# Refining a minibinder against a helix-turn-helix protein

The target was a helix-turn-helix domain-containing protein from an uncultured Cohaesibacter species, and the sequence used may represent just one domain of it. Its binding site spanned helices and adjoining loops, mixing charged side chains with a few hydrophobic ones.

Target sequence: MTNDHPVRAYRKKHDLSSREAGRLFGCAGSTIDRLEQEGRAPSPELMQRMIDVSDGELLPNDFYKLPKPSNQTAA

The starting minibinder, 93 residues long: RVKEIEEKYKRKIKKAKSADEVIELLRRLQEEVKGLPEKDKSRILIKIAFVVADELSPEEKKKLLKIAKEKLKKSKDKPSRKFLKQLISLLSQ

The predicted pose of the binder on its target:
């Protein structure tokens, strides 16, 4: 059992590439790759789409512990 | 077996001539996958939803989107609701 990012776990469970997951959630595949690589929570808008489309397989609580999107803190 | 169902319905969707035919094919697909593990069922349904979104004309997608939203309002079954939400998301792009 690896400690996978929730989005990575979701897309692997459903046999989806990051591009396909992005298509399903309405974002670029590179956005999915960045979230997983950096271990970050998605933006509020993207998170809501993920929750709605997954119909409860992804929940706000899955992302609560993750760093929020904070590109401004790249020091 | 999972791949066989996926390929069969990809071919059927590509041959479909109307949104009504697509709706019937999706209904049959849901029946055919009912006995499969949830992982396999979800994979097939999502992949077929991509094909539907890619193959239908804008007019056909508009009709299917309307039908899917109506069915979602009435659906209480979690697996059906999940699929409908996925389909609606892809058709709305």
């Amino acid at each position: 059992m690896t400690n996978d990012h929730p989005v990575r776990a979701y897309r692997k469970k459903h046999d989806l590439s990051s591009r396909e997951a992005g298509r399903l959630f309405g974002c670029a595949g590179s956005t999915i790759d960045r979230l997983e690589q950096e271990g970050r929570a998605p933006s509020p808008e993207l998170m809501q789409r993920m929750i709605d489309v997954s119909d409860g397989e992804l929940l706000p609580n899955d992302f609560y512990k993750l760093p929020k999107p904070s590109n401004q803190t790249a020091a | 077996r999972v791949k066989e169902i996926e390929e069969k319905y990809k071919r059927k969707i590509k041959k479909a001539k109307s949104a009504d035919e697509v709706i019937e094919l999706l209904r049959r697909l849901q029946e055919e996958v009912k006995g499969l593990p949830e992982k396999d069922k979800s994979r097939i349904l999502i992949k077929i939803a991509f094909v539907v979104a890619d193959e239908l004309s804008p007019e056909e997608k508009k009709k299917l989107l309307k039908i899917a939203k109506e069915k979602l309002k009435k659906s209480k079954d979690k697996p059906s609701r999940k699929f409908l939400k996925q389909l609606i998301s892809l058709l709305s792009q």

Two binder helices formed the starting interface. Helix 3 lay against target residues D15, L16, E20 and R23, while helix 5 ran from the target's acidic D52, D55 and E57 toward its L24 and R23.

All structures and outcomes here were computed, and nothing was measured in a lab. Each variant was made from, and compared with, the best design so far, called the reference.

## 1. K85P

With K85P, the design was expected to bind about as well as the reference, and the swap was not kept. On binder helix 5, K85 had formed salt bridges with target D52 and D55. Proline gave these up and rested against target V53, while binder Q86 gained a hydrogen bond to target Y10. The new contacts may have offset the lost charge and the strain that proline usually brings to a helix.

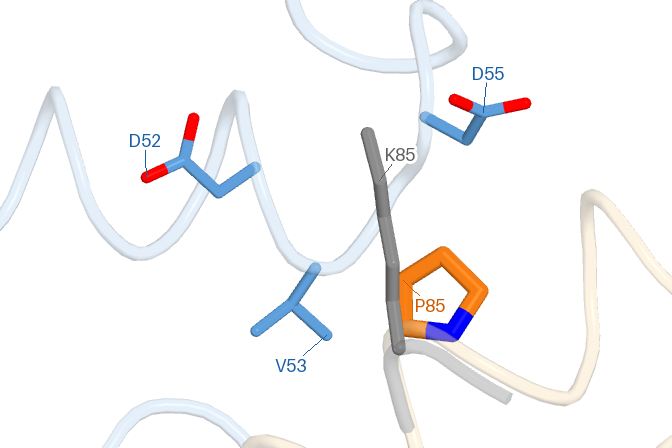
K85P beside target D52, V53 and D55, with the old side chain in gray, the new one in orange and target residues in blue. The close-ups each come from a single predicted structure, whose polar contacts are dashed; the discussion ignores those that don't recur across predictions.

## 2. L90E/Q93R

The pair L90E/Q93R left predicted binding essentially unchanged and was set aside. Binder L90, on helix 5, had leaned on target R23 and L24; glutamate lost L24 but formed a salt bridge with R23. At the binder's tip, R93 preserved the hydrogen bond to that arginine's backbone while bringing like charges together. Elsewhere, binder K3 gained a salt bridge to target D15, but binder K82 and K85 lost theirs to target E57 and D52. Gains and losses plausibly cancelled.

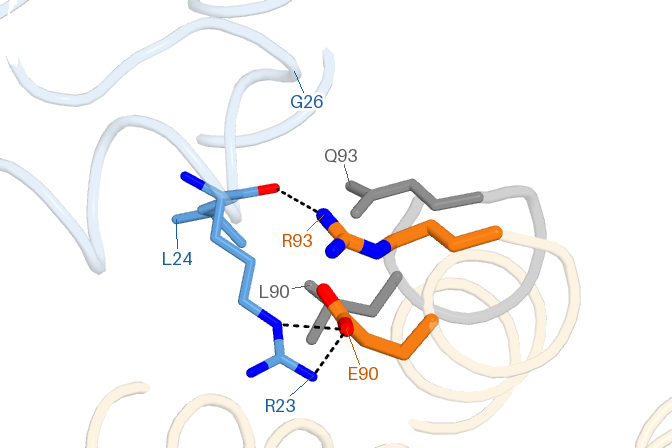
L90E and Q93R with target R23, L24 and G26.

## 3. S42G/A53S

S42G/A53S was expected to be neither a stronger nor a weaker binder, so the reference stayed. On binder helix 3, position 42 only grazed target H14, whether as serine or glycine. The new serine at binder position 53 turned a marginal contact with target R23 into a hydrogen bond, without any evident net benefit for the pair.

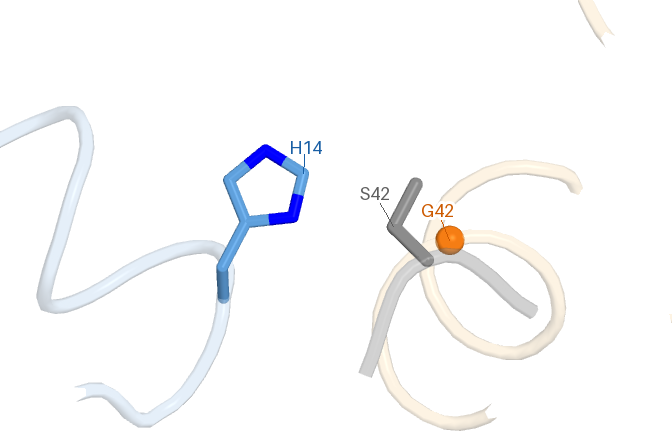
S42G next to target H14.

## 4. K47A/D54E/K78N/Q93E

Combining K47A/D54E/K78N/Q93E gave what was expected to be a weaker binder, and it was dropped. In the reference, binder K47 bonded to the backbone of target D15 and paired with target E20, while binder D54 and Q93 both engaged target R23. Binder K78 just reached target D55. The variant could not be placed reliably, leaving its contacts unknown. Alanine cannot replace lysine's polar bonds, but any of the swaps might have contributed.

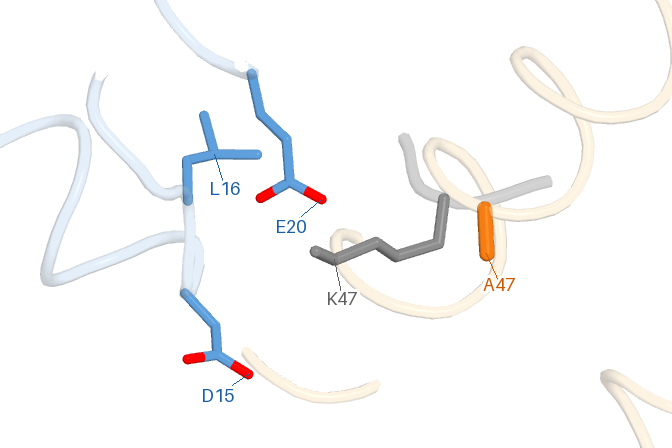
K47A with target D15, L16 and E20.

## 5. S42N/F50R/K85Q/L90T

S42N/F50R/K85Q/L90T was expected to be a far weaker binder and was discarded. Binder F50 had lain against target E20 and R23, and binder L90 against target R23 and L24. Both hydrophobic side chains became polar ones, and binder position 85 lost the charge facing target D52 and D55. Losing nonpolar contact was a plausible cause, though there was no dependable model of the complex to show it.

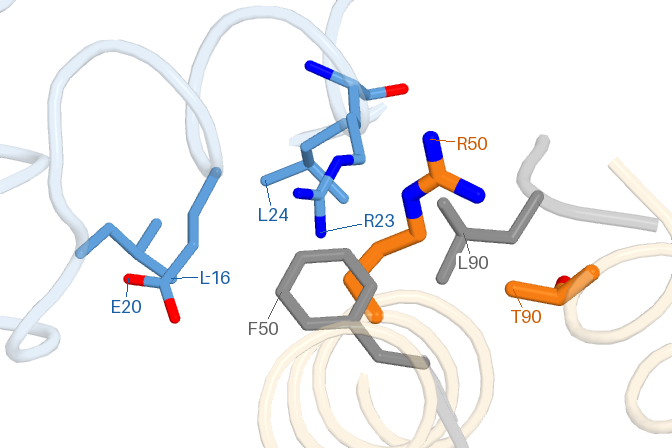
F50R and L90T near target L16, E20, R23 and L24.

## 6. F50W/D54L

A weaker binder was predicted for F50W/D54L, and neither swap was retained. On binder helix 3, tryptophan enlarged the ring facing target E20 and R23, while leucine removed the acid that had paired with R23. The variant's position on the target was uncertain, so crowding and the missing salt bridge both remained possible explanations.

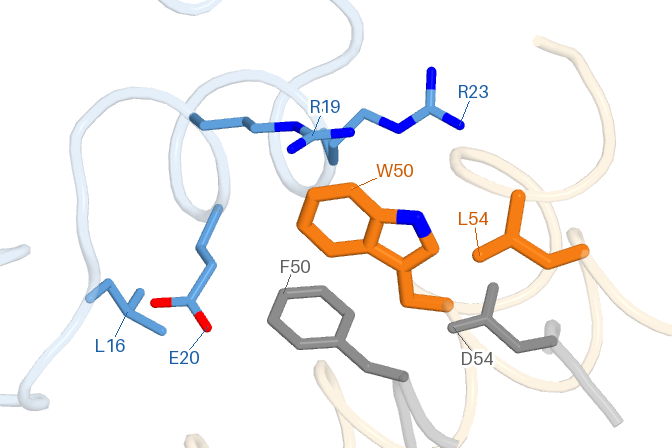
F50W and D54L alongside target L16, R19, E20 and R23.

## 7. K39E/K82N/Q86K/Q93G

K39E/K82N/Q86K/Q93G was expected to be a comparable binder, leaving the reference in place. Binder E39 made fuller contact with target K13, and binder K86 reached target V53 as well as L24. In exchange, binder N82 stayed against target D55 without the salt bridge to E57, and binder G93 let go of the backbone of target R23. These changes may have balanced out.

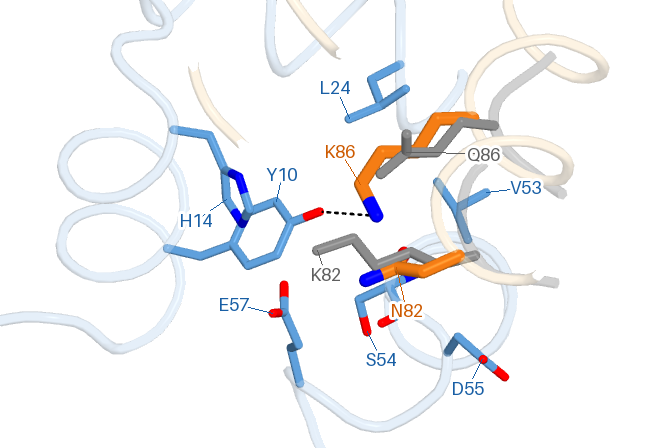
Q86K and K82N among target Y10, H14, L24, V53, S54, D55 and E57.

## 8. F50M/A68L/Q86F/L87F

The F50M/A68L/Q86F/L87F variant was expected to be a weaker binder and went no further. It replaced the binder's ring beside target E20 and R23 and put a bulky one at position 86, which had faced target L24. Binder A68, on helix 4, and L87, on helix 5, had no consistent target contact, so enlarging them might have disturbed the binder's own packing. No trustworthy arrangement emerged to separate these possibilities.

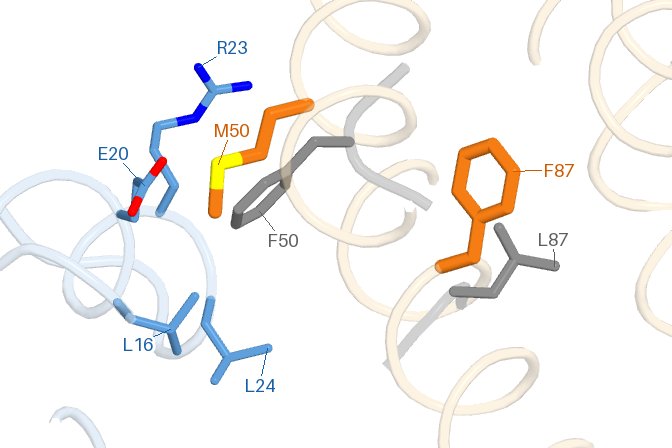
F50M and L87F, shown with target L16, E20, R23 and L24.

## 9. F50N

On its own, F50N was expected to make a weaker binder, and it was rejected. The binder's phenylalanine had covered parts of target E20 and R23, whose side chains have nonpolar stems beneath their charged tips. A small, polar asparagine probably suited that surface less well, although its contacts could not be modelled with confidence.

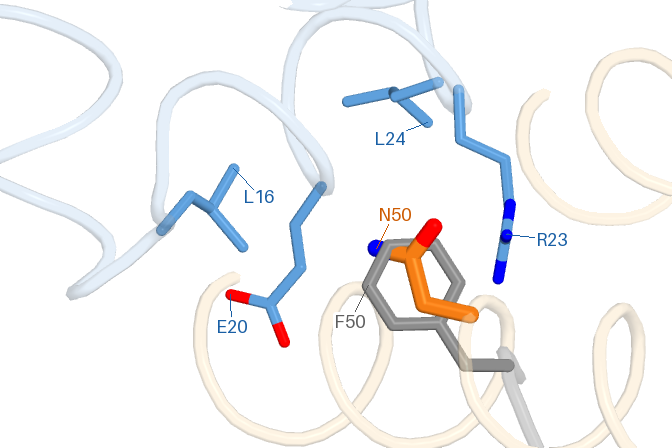
F50N with target L16, E20, R23 and L24.

## 10. Q86S

Q86S was expected to be a far stronger binder and became the new reference. The glutamine on binder helix 5 had pressed against target L24, whereas serine only brushed L24 and V53. The gains appeared elsewhere: binder R43 met target H14, and binder R81 met target D55, although binder K82 also came near the like charge of target K13. A smaller side chain may have let the helices settle more snugly, since serine's own contacts did not explain so large an effect.

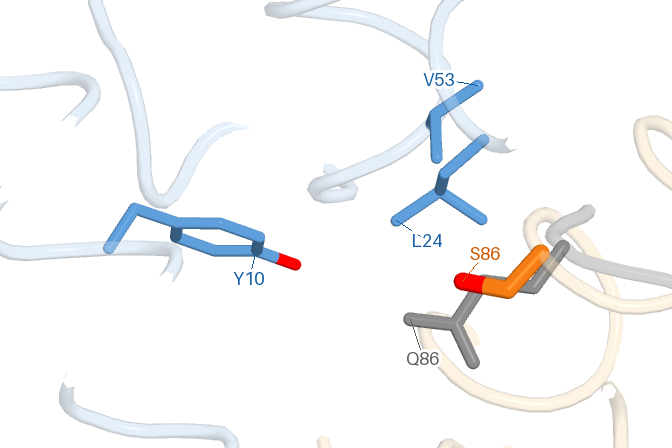
Q86S beside target Y10, L24 and V53.

## 11. F50E/K78E

Added to the Q86S reference, F50E/K78E was expected to yield a much weaker binder and was abandoned. Binder F50 had contacted target L16, E20 and R23, while binder K78 held target D55 through a salt bridge and a backbone hydrogen bond. Each swap put an acid where the target already had one. Repulsion was therefore a reasonable inference, though the variant had no reliable docking position.

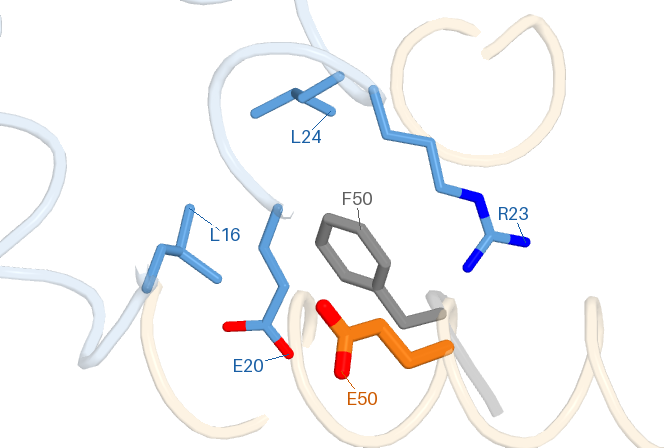
F50E with target L16, E20, R23 and L24, the variant overlaid on the reference's pose.

## 12. F50R

F50R alone was expected to be a far weaker binder, so phenylalanine stayed. Arginine could in principle have paired with target E20, but it also brought positive charge toward target R23 and replaced a hydrophobic partner for target L16. No convincing complex was obtained. Together with the asparagine and glutamate variants, this suggested that binder position 50 needed a nonpolar side chain despite its charged neighbours.

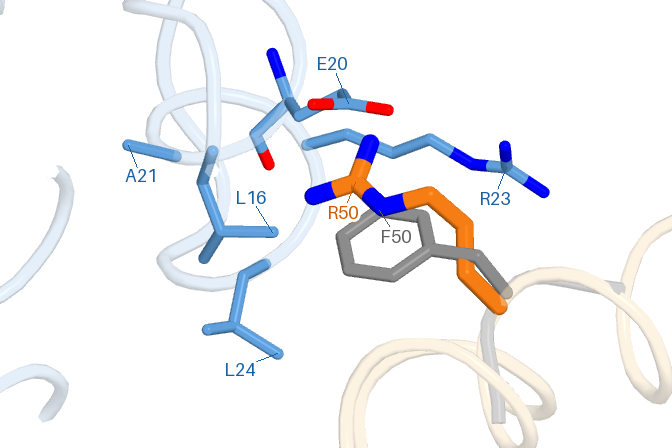
F50R superimposed on the reference's pose, with target L16, E20, A21, R23 and L24.

## 13. R81T

The prediction for R81T was a weaker binder, and the swap was left behind. Threonine on binder helix 5 still touched target D55 but could not reproduce arginine's salt bridge. Next door, binder K82 shifted toward D55, losing its hydrogen bond to target H14 and its contact with target S54. These losses apparently outweighed any relief from moving away from target K13.

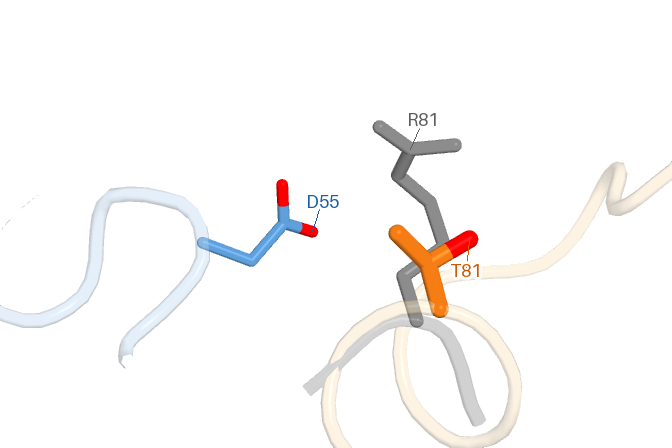
R81T next to target D55.

## 14. R81F

R81F was expected to be a far weaker binder and was not adopted. Phenylalanine lost the salt bridge and scarcely reached target D55, while binder K82 rearranged as it had with threonine. A large hydrophobic ring was probably an even poorer partner for this acidic loop than a small polar group.

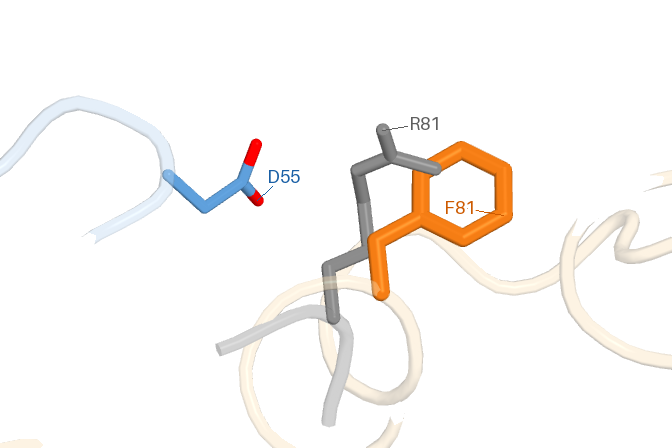
R81F next to target D55.

## 15. K39D/R43K/K47R/K78R

With K39D/R43K/K47R/K78R, the design was expected to be a stronger binder, and all four swaps joined Q86S in the reference. On binder helix 3, D39 replaced a lysine lying against target K13, turning like charges into a salt bridge. Binder K43 stayed against target H14 and D15 but lost the salt bridge to D15, while binder R47 preserved the bonds to target D15 and E20.

On helix 5, binder R78 kept the hydrogen bond to the backbone of target D55, trading its salt bridge for contact with target E57. Binder I46 also lost touch with target L16. The charge reversal offered an appealing explanation, but no variant isolated it.

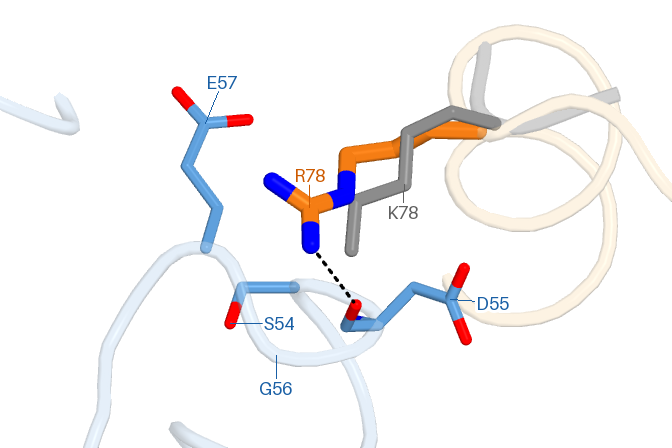
K78R with target S54, D55, G56 and E57.

## 16. R1S/F50L

R1S/F50L was expected to be a stronger binder, and both swaps were carried forward. Binder L50 retained contact with target E20, R23 and L24 but gave up L16, while nearby binder I46 gained contact with target L16 and L24. Leucine may have kept the patch hydrophobic while leaving its neighbour more room. Binder position 1 had no lasting target contact before or after, which made F50L the likelier contributor, though it was never tested alone.

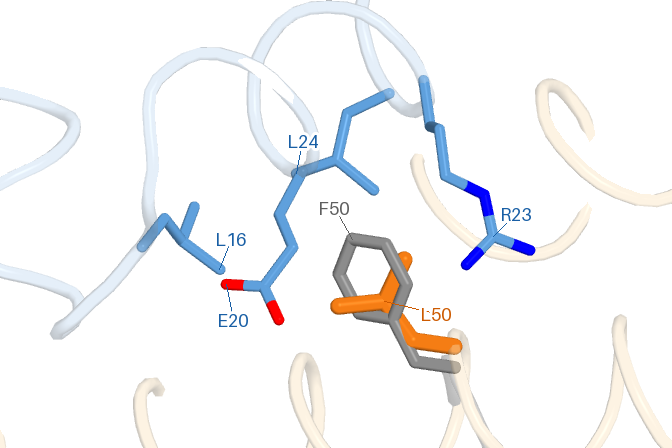
F50L among target L16, E20, R23 and L24.

## The resulting design

The best design overall carried R1S/K39D/R43K/K47R/F50L/K78R/Q86S. It was expected to be a far stronger binder than the starting design, and its interface was predicted with confidence.

Final sequence: SVKEIEEKYKRKIKKAKSADEVIELLRRLQEEVKGLPEDDKSKILIRIALVVADELSPEEKKKLLKIAKEKLKKSKDRPSRKFLKSLISLLSQ

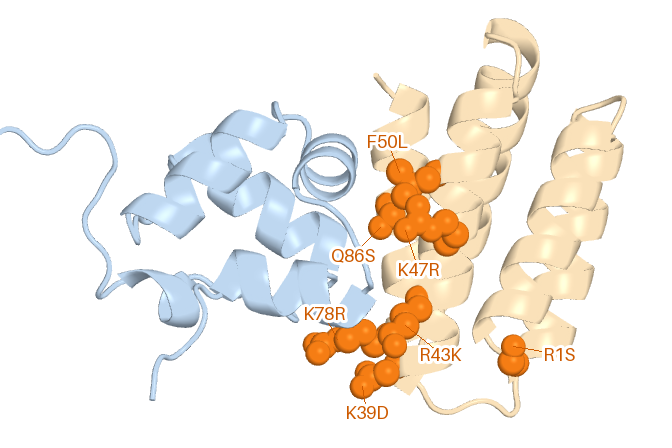
The whole final complex, with the target in pale blue, the binder in pale orange and side chains that differ from the start as orange spheres.

## What this target wants from a binder

The predictions favored a hydrophobic centre, with binder I46, L50 and L90 covering target L16, L24 and the stems of E20 and R23. Binder position 50 did well with leucine or phenylalanine and poorly with polar or charged residues. Tryptophan and methionine also appeared in variants predicted to be weaker, though only alongside other swaps. At binder position 86, a small serine was strongly preferred to glutamine.

Around that centre, the models favored complementary charges. Binder R78, R81, K82 and K85 faced the target's acidic D52, D55 and E57. The evidence was clearest for R81, while variants changing positions 82 and 85 were tolerated in some cases. Along helix 3, binder D39, R47 and D54 paired with target K13, E20 and R23, respectively, though none was tested alone.

The predictions argued most clearly against putting a charge at binder position 50 or trading the arginine at position 81 for an uncharged side chain, especially a bulky hydrophobic one.